Redesigning an Antibody Fv Against the Bacterial Protein CutA

The target is CutA, a small bacterial protein linked to tolerance of divalent metal ions such as copper. Its sequence, which may be one domain of the whole protein, is: MAEAVVAMTTTNTEREAKSLASLLVSKRCAACVQIVSKINSVYEWEGEIHSDQEYLLMIKTQEKLVDKVKNLIIENHSYEVPEFLVLPVVDSTEDYMNWICRVTK

The binder is an antibody Fv, made of a heavy chain (HC) and a light chain (LC). The starting sequence was: VH: QVQLVQSGAEVKKPGSSVKVSCKASGYTFTSLRINWVRQAPGQGLEWMGRINPYNGNTDYNGKFKGRVTITADKSTSTAYMELSSLRSEDTAVYYCARPSLKPRALHYWGQGTLVTVSS VL: DIVMTQTPLSLPVTPGEPASISCRSSKSFDDPLAASLIYWYLQKPGQSPQLLIYQLSLRASGVPDRFSGSGSGTDFTLKISRVEAEDVGVYYCAQDLNRRPTFGGGTKVEIK

Residues are numbered sequentially along each chain. Binder residues carry the prefix HC or LC; residues without a prefix belong to the target. All structures and binding effects described here were computed, and none was measured.

The site on CutA combines three kinds of surface. Helical residues, among them Arg15, Glu16, Ser19, Leu20, Leu23 and Asn76, offer a partly greasy face. Strand residues Tyr43, Trp45, Asp52 and Glu54 offer aromatic rings beside acids. A loop running from His77 to Val81 lies between them. In the starting model, the light chain covered the helices, with LC Leu33 set among Ser19, Leu20, Leu23 and Asn76. The third heavy-chain loop covered the strands and the target's loop. There HC Lys102 formed salt bridges with Asp52 and Glu54, HC Arg98 paired with Glu46, and HC Arg33 and LC Arg99 both paired with Glu80.

Each candidate below carried two changes to the parent, meaning the best design so far. A candidate became the new parent only if it was predicted to bind better.

The first candidate changed HC serine 31 to threonine and HC arginine 104 to proline. Ser31 packed against Trp45. Arg104 used its side chain to hydrogen-bond the backbone of Ile74, Glu75 and His77, shared a backbone hydrogen bond with Ser78, and lay against Ser78, Tyr79 and Glu80. Swapped into the parent, the pair was predicted to impair binding severely, and the parent stayed. The model gave no reliable placement for the new residues. Proline has neither a charge nor a backbone NH to offer, which may explain part of the loss, though the threonine cannot be excluded.

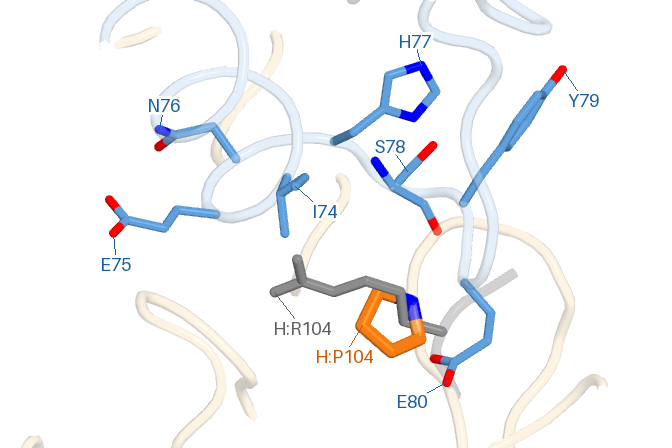
HC arginine 104 to proline, laid onto the earlier design's pose, with the old side chain in gray, the new one in orange and the target's Ile74 to Glu80 in blue. Each close-up shows one of several predicted models, with close polar atoms joined by dashes; only those that persist from model to model count as bonds in the text.

The next candidate changed HC lysine 102 to tryptophan and HC arginine 104 to histidine. Lys102 bridged Asp52 and Glu54, hydrogen-bonded Tyr43 and packed on Tyr43 and Tyr79; Arg104 held the contacts just described. Relative to the parent, the double change was predicted to make a much poorer binder, and it was dropped. Its contacts could not be read with confidence. Tryptophan cannot replace lysine's charge beside two acids, a likely contributor, but the two changes were not separated.

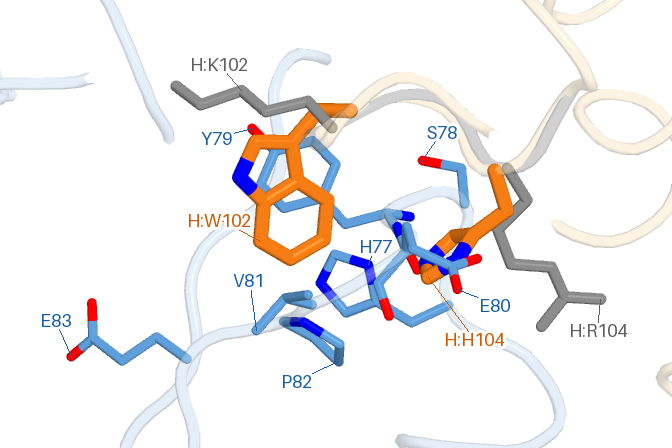
HC lysine 102 to tryptophan and HC arginine 104 to histidine, laid onto the earlier design's pose, near the target's His77 to Glu83.

Then HC leucine 101 became proline and HC arginine 104 became tyrosine. Leu101 packed on Trp45 and Val81 and shared backbone hydrogen bonds with Glu80 and Val81; Arg104 was as before. So, the candidate versus the parent: it was predicted to bind far more weakly, and the parent was kept. No dependable pose emerged. Proline at 101 would remove a backbone NH from a stretch that relied on backbone pairing, which may have mattered.

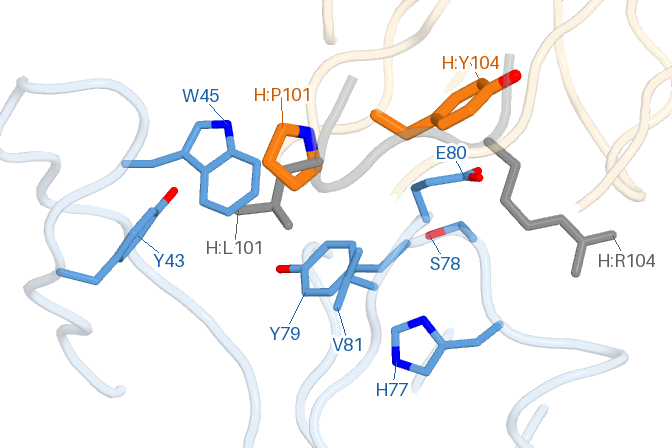
HC leucine 101 to proline and HC arginine 104 to tyrosine, near the target's Tyr43, Trp45 and His77 to Val81.

The following candidate worked on the light chain, changing LC serine 36 to leucine and LC leucine 37 to phenylalanine. Ser36 only grazed Ser78, and Leu37 made slight contact with Asn76, His77 and Ser78. With both changes, the binder was predicted to bind the target more avidly, and this candidate became the parent. Leu36 now packed on Glu16 and Ser78, and Phe37 on Asn76, His77 and Ser78, while HC Arg104 gave up its hydrogen bond to Glu75 and its packing on Ser78 and Tyr79. The larger nonpolar side chains probably covered more surface, though their shares are unknown.

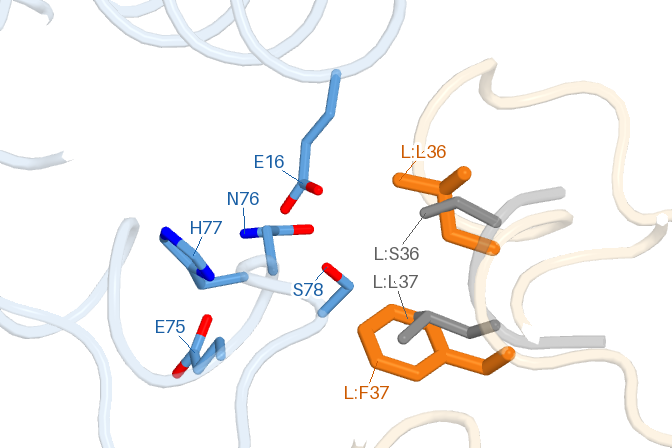
LC serine 36 to leucine and LC leucine 37 to phenylalanine, near the target's Glu16 and Glu75 to Ser78.

Next, HC arginine 104 was changed to tryptophan and LC leucine 56 to tryptophan. In the new parent, Arg104 still hydrogen-bonded the backbone of Ile74 and His77, paired with Ser78 through its backbone and packed on Glu80; Leu56 only brushed Arg15. The double variant, set against the parent, was predicted to be a much weaker binder and was rejected. Neither tryptophan could be placed with confidence. Loss of arginine's positive charge near Glu80 is a plausible cause, but not an isolated one.

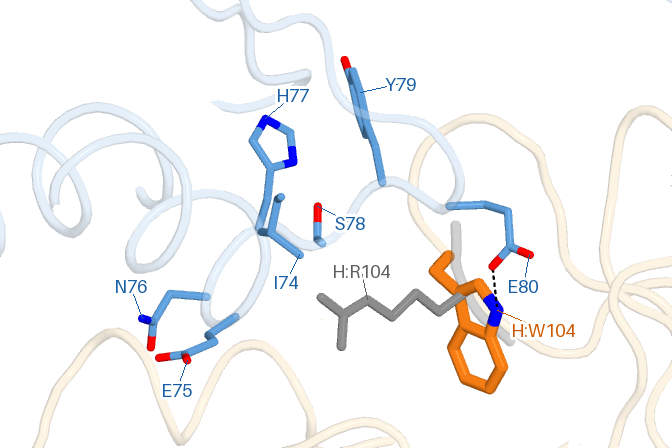
HC arginine 104 to tryptophan, near the target's Ile74 to Glu80.

Another candidate combined HC lysine 102 to tryptophan with HC arginine 104 to serine. Lys102 still bridged Asp52 and Glu54 and packed on Tyr43 and Tyr79, and Arg104 kept the role just given. Swapped into the parent, these changes were predicted to impair binding strongly, so the parent stood. The new contacts were again unclear. Two positive charges had been removed from an acidic neighborhood, which probably hurt.

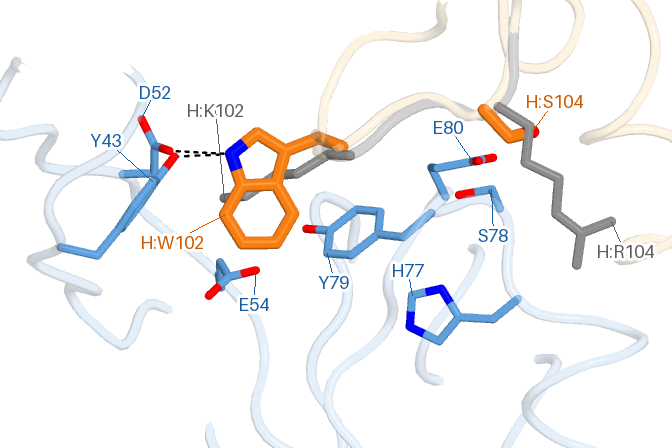
HC lysine 102 to tryptophan and HC arginine 104 to serine, near the target's Tyr43, Asp52, Glu54 and His77 to Glu80.

The next pair was HC serine 31 to glycine and LC glutamine 55 to histidine. Ser31 packed on Trp45; Gln55 hydrogen-bonded Asn12 and Ser78 and packed on Ser78. Relative to the parent, the pair was predicted to make a poorer binder, and it was not adopted. Gly31 only skimmed Val81, and His55 kept Ser78 but lost Asn12. HC Arg104 regained Glu75 but lost its backbone bond with Ser78. The lost hydrogen bond to Asn12 may be part of the reason.

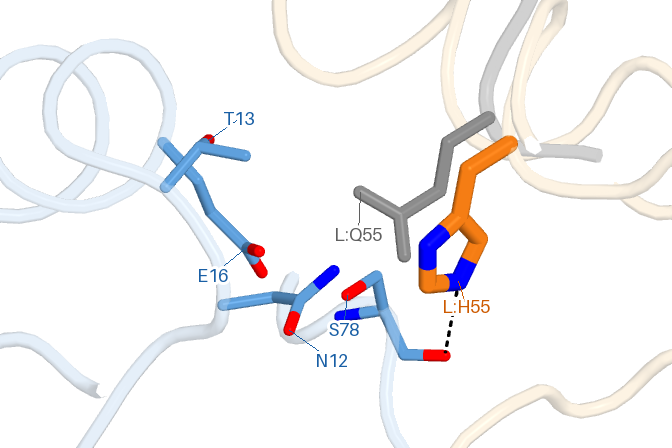
LC glutamine 55 to histidine, near the target's Asn12, Thr13, Glu16 and Ser78.

Then HC leucine 32 became phenylalanine and LC leucine 56 became tyrosine. Leu32 packed on Trp45, while Leu56 barely reached Arg15. So, the candidate versus the parent: it was predicted to bind far more weakly, and the parent remained. The model did not settle on a trustworthy arrangement. Phenylalanine's bulk may not have fitted beside Trp45, but the contacts cannot confirm this.

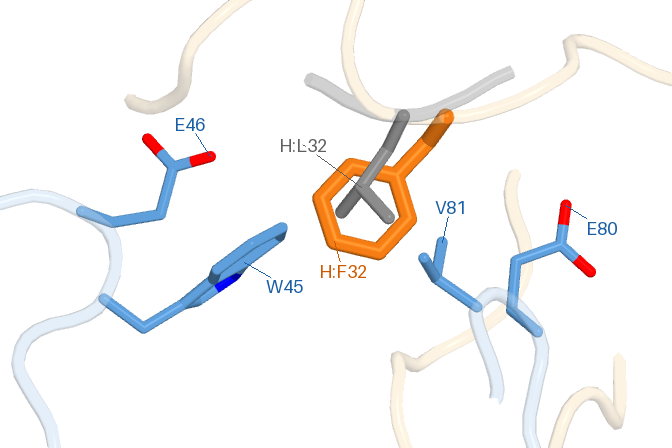
HC leucine 32 to phenylalanine, near the target's Trp45, Glu46, Glu80 and Val81.

Two arginines came next: LC proline 32 to arginine and LC leucine 36 to arginine. Pro32 lightly touched Arg15 and Ser19, and Leu36 packed on Glu16 and Ser78. With these changes, the binder was predicted to bind the target much less avidly, and the parent was retained. No firm contacts could be assigned. Added positive charge near Arg15 may have been repelled, and an arginine at 36 gives up leucine's nonpolar packing.

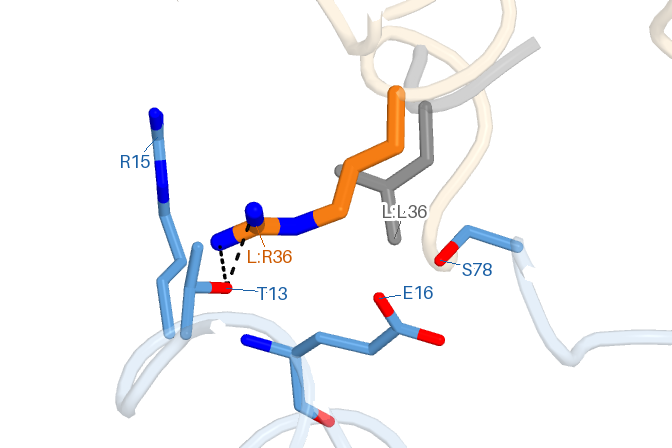
LC leucine 36 to arginine, near the target's Thr13, Arg15, Glu16 and Ser78.

The next candidate changed HC glycine 26 to lysine and LC glutamine 55 to tyrosine. Gly26 sat at the edge of Glu46, and Gln55 bonded Asn12 and Ser78. The variant, set against the parent, was predicted to be a weaker binder and was set aside. Lys26 found no lasting contact, despite the nearby acid. Tyr55 packed on Asn12 and Ser78 and hydrogen-bonded Ser78, but not Asn12. That missing polar contact may have counted, as might the lysine.

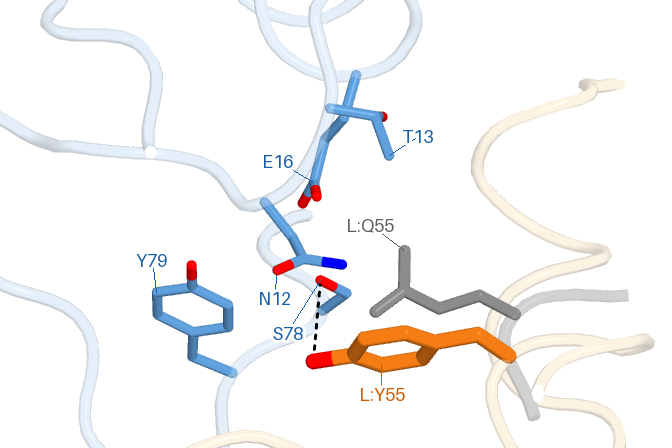
LC glutamine 55 to tyrosine, near the target's Asn12, Thr13, Glu16, Ser78 and Tyr79.

After that, HC arginine 104 was changed to asparagine and HC tyrosine 108 to proline. Arg104 still reached the backbone of Ile74 and His77, and Tyr108 just met Glu46. Swapped into the parent, the pair was predicted to impair binding, and the parent was kept. Asn104 retained the backbone bond with Ser78 and packed on Tyr79 and Glu80, but Pro108 made no steady contact, and LC Arg99 lost its salt bridge with Glu80. Asparagine is shorter than arginine and uncharged, which may explain the lost reach to Ile74 and His77.

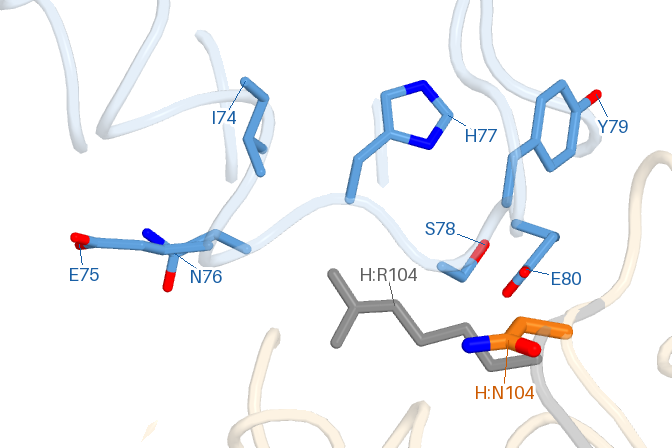
HC arginine 104 to asparagine, near the target's Ile74 to Glu80.

HC leucine 32 to phenylalanine was then paired with LC leucine 33 to tyrosine. Leu32 packed on Trp45, and Leu33 on Ser19, Leu20, Leu23 and Asn76. Relative to the parent, the pair was predicted to make a much poorer binder, and it went no further. Its pose was too uncertain to interpret. Tyrosine would bring bulk and a polar hydroxyl to a spot lined by two leucines, a possible reason.

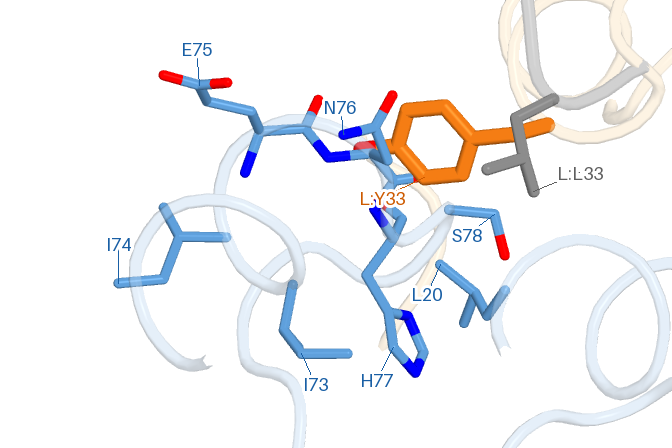
LC leucine 33 to tyrosine, laid onto the earlier design's pose, near the target's Leu20 and Ile73 to Ser78.

Next came HC leucine 101 to phenylalanine with HC arginine 104 to tyrosine. Leu101 now packed on Tyr43 and Trp45, and Arg104 was unchanged in the parent. So, the candidate versus the parent: it was predicted to bind far more weakly, and the parent stood. The new side chains had no reliable positions. Losing arginine's charge may again have contributed; the effect of Phe101 cannot be separated.

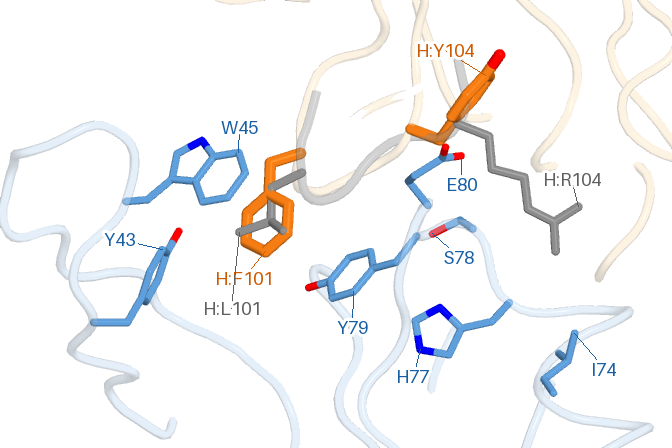
HC leucine 101 to phenylalanine and HC arginine 104 to tyrosine, near the target's Tyr43, Trp45, Ile74 and His77 to Glu80.

The next candidate changed HC leucine 101 to glycine and HC proline 103 to isoleucine. Leu101 packed on Tyr43 and Trp45; Pro103 touched Ser78 and Glu80 only lightly. With these changes, the binder was predicted to bind the target less avidly, and it was not carried forward. Gly101 merely skimmed Trp45 and Glu80, Ile103 gained little, and HC Ser31 lost its packing on Trp45. Glycine has no side chain to cover the aromatic rings, the likeliest source of the loss.

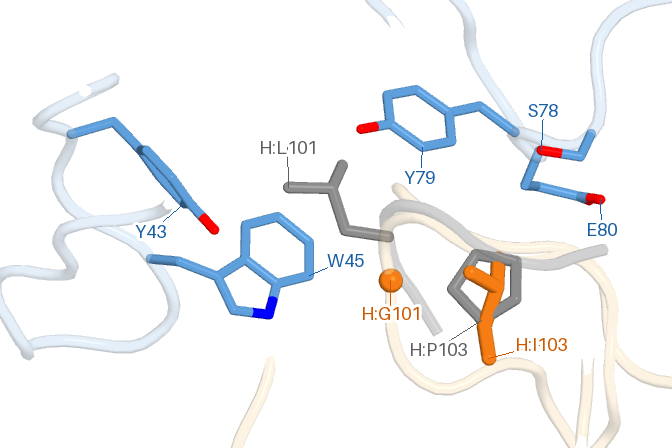
HC leucine 101 to glycine and HC proline 103 to isoleucine, near the target's Tyr43, Trp45 and Ser78 to Glu80.

HC leucine 101 was then changed to methionine, together with LC tyrosine 54 to tryptophan, a framework position. Leu101 packed on Tyr43 and Trp45, and Tyr54 barely met Asn12. The variant, set against the parent, was predicted to be a stronger binder, and both changes were carried forward. Met101 packed on Tyr43, Trp45 and Val81 and shared backbone hydrogen bonds with Glu80 and Val81, while Trp54 packed on Tyr79. HC Ser31 lost its packing on Trp45, and HC Arg104 its backbone bond with Ser78. Greater nonpolar and aromatic contact probably outweighed these losses.

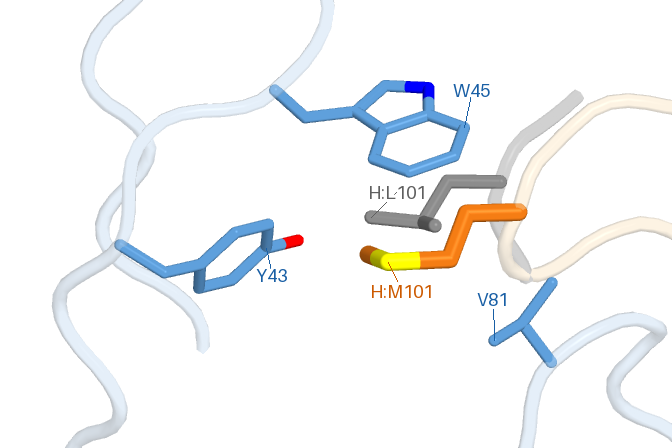
HC leucine 101 to methionine, near the target's Tyr43, Trp45 and Val81.

The next pair was LC alanine 35 to isoleucine and LC leucine 56 to phenylalanine. Ala35 had no steady contact with the target, and Leu56 only brushed Arg15. Swapped into the parent, the pair was predicted to boost binding, and it became part of the new parent. Phe56 now packed on Arg15 and Ile35 touched it lightly, although HC Arg104 lost its hydrogen bond to Ile74. An aromatic ring can sit well against a positively charged arginine, which may explain the gain.

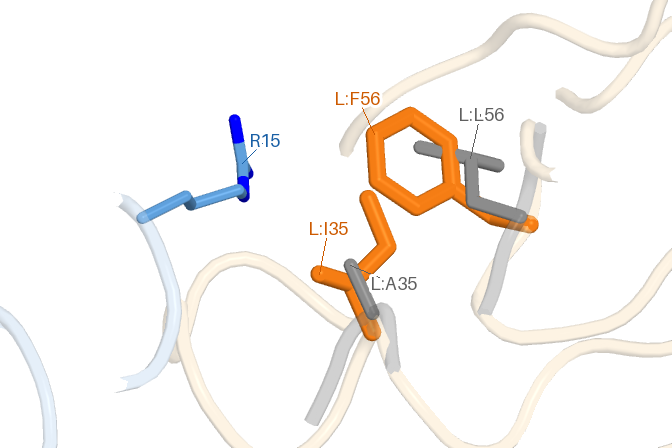
LC leucine 56 to phenylalanine and LC alanine 35 to isoleucine, near the target's Arg15.

Finally, HC serine 31 became glycine and HC arginine 33 became lysine. In this parent Ser31 only grazed Trp45, while Arg33 formed a salt bridge with Glu80. Relative to the parent, the pair was predicted to make a roughly equivalent binder, so the parent was kept. Gly31 made no steady contact, and Lys33 scarcely touched Glu80. The contacts do not explain why so little changed; LC Arg99, which also pairs with Glu80, may have compensated.

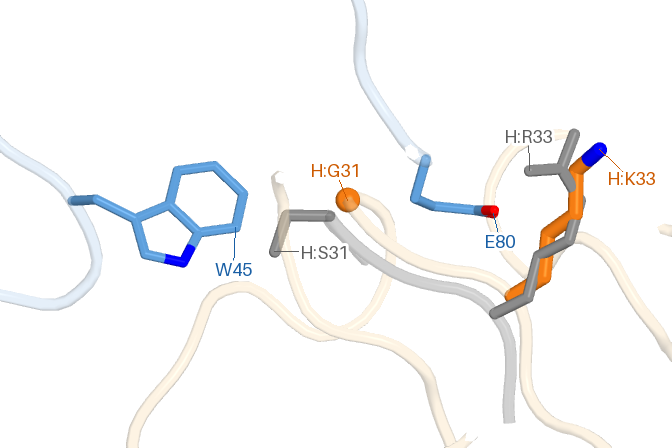
HC arginine 33 to lysine and HC serine 31 to glycine, near the target's Trp45 and Glu80.

The best design was therefore the parent of that last comparison. It was predicted to bind far better than the start, and it carried HC methionine 101 and LC isoleucine 35, leucine 36, phenylalanine 37, tryptophan 54 and phenylalanine 56. Its sequence is: VH: QVQLVQSGAEVKKPGSSVKVSCKASGYTFTSLRINWVRQAPGQGLEWMGRINPYNGNTDYNGKFKGRVTITADKSTSTAYMELSSLRSEDTAVYYCARPSMKPRALHYWGQGTLVTVSS VL: DIVMTQTPLSLPVTPGEPASISCRSSKSFDDPLAILFIYWYLQKPGQSPQLLIWQFSLRASGVPDRFSGSGSGTDFTLKISRVEAEDVGVYYCAQDLNRRPTFGGGTKVEIK

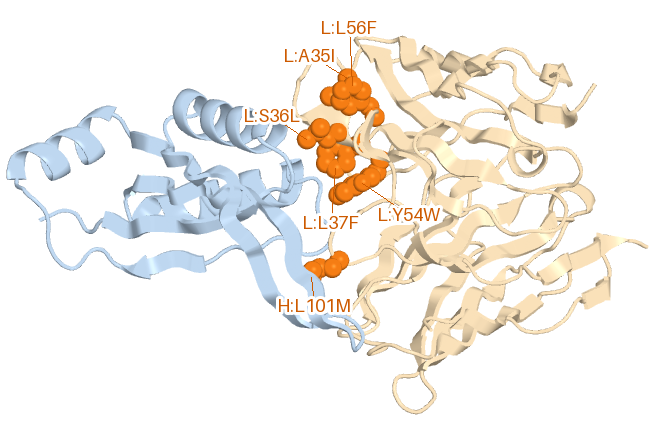
The whole final complex, with the target in pale blue, the binder in pale orange and the side chains that differ from the start as orange spheres.

Taken together, the predictions favor a binder that meets this target with two kinds of surface. Toward the helices and the adjoining loop, they favor nonpolar and aromatic light-chain residues: leucine at 33 and 36, phenylalanine at 37, tryptophan at 54 and phenylalanine at 56 over Arg15. Glutamine suits 55, where it can bond both Asn12 and Ser78; the pairs containing histidine or tyrosine there were predicted to be weaker. Arginines at 32 and 36 are best avoided, at least together.

Toward the strands and Glu80, the predictions favor positive charge and a well-fitted nonpolar residue. HC Lys102 answers Asp52 and Glu54, and HC Arg98 answers Glu46. HC position 101 wants a flexible nonpolar side chain such as methionine; pairs with proline, phenylalanine or glycine there all fared worse. Leucine is the safer choice at HC 32, since phenylalanine failed with two different partners. HC Arg104 is best left alone: no replacement tried there was predicted to help, even though its own contacts had thinned to packing on Glu80 by the end. HC 31 and 33 look more forgiving in the final design. Because every candidate carried two changes, these lessons about single positions remain provisional.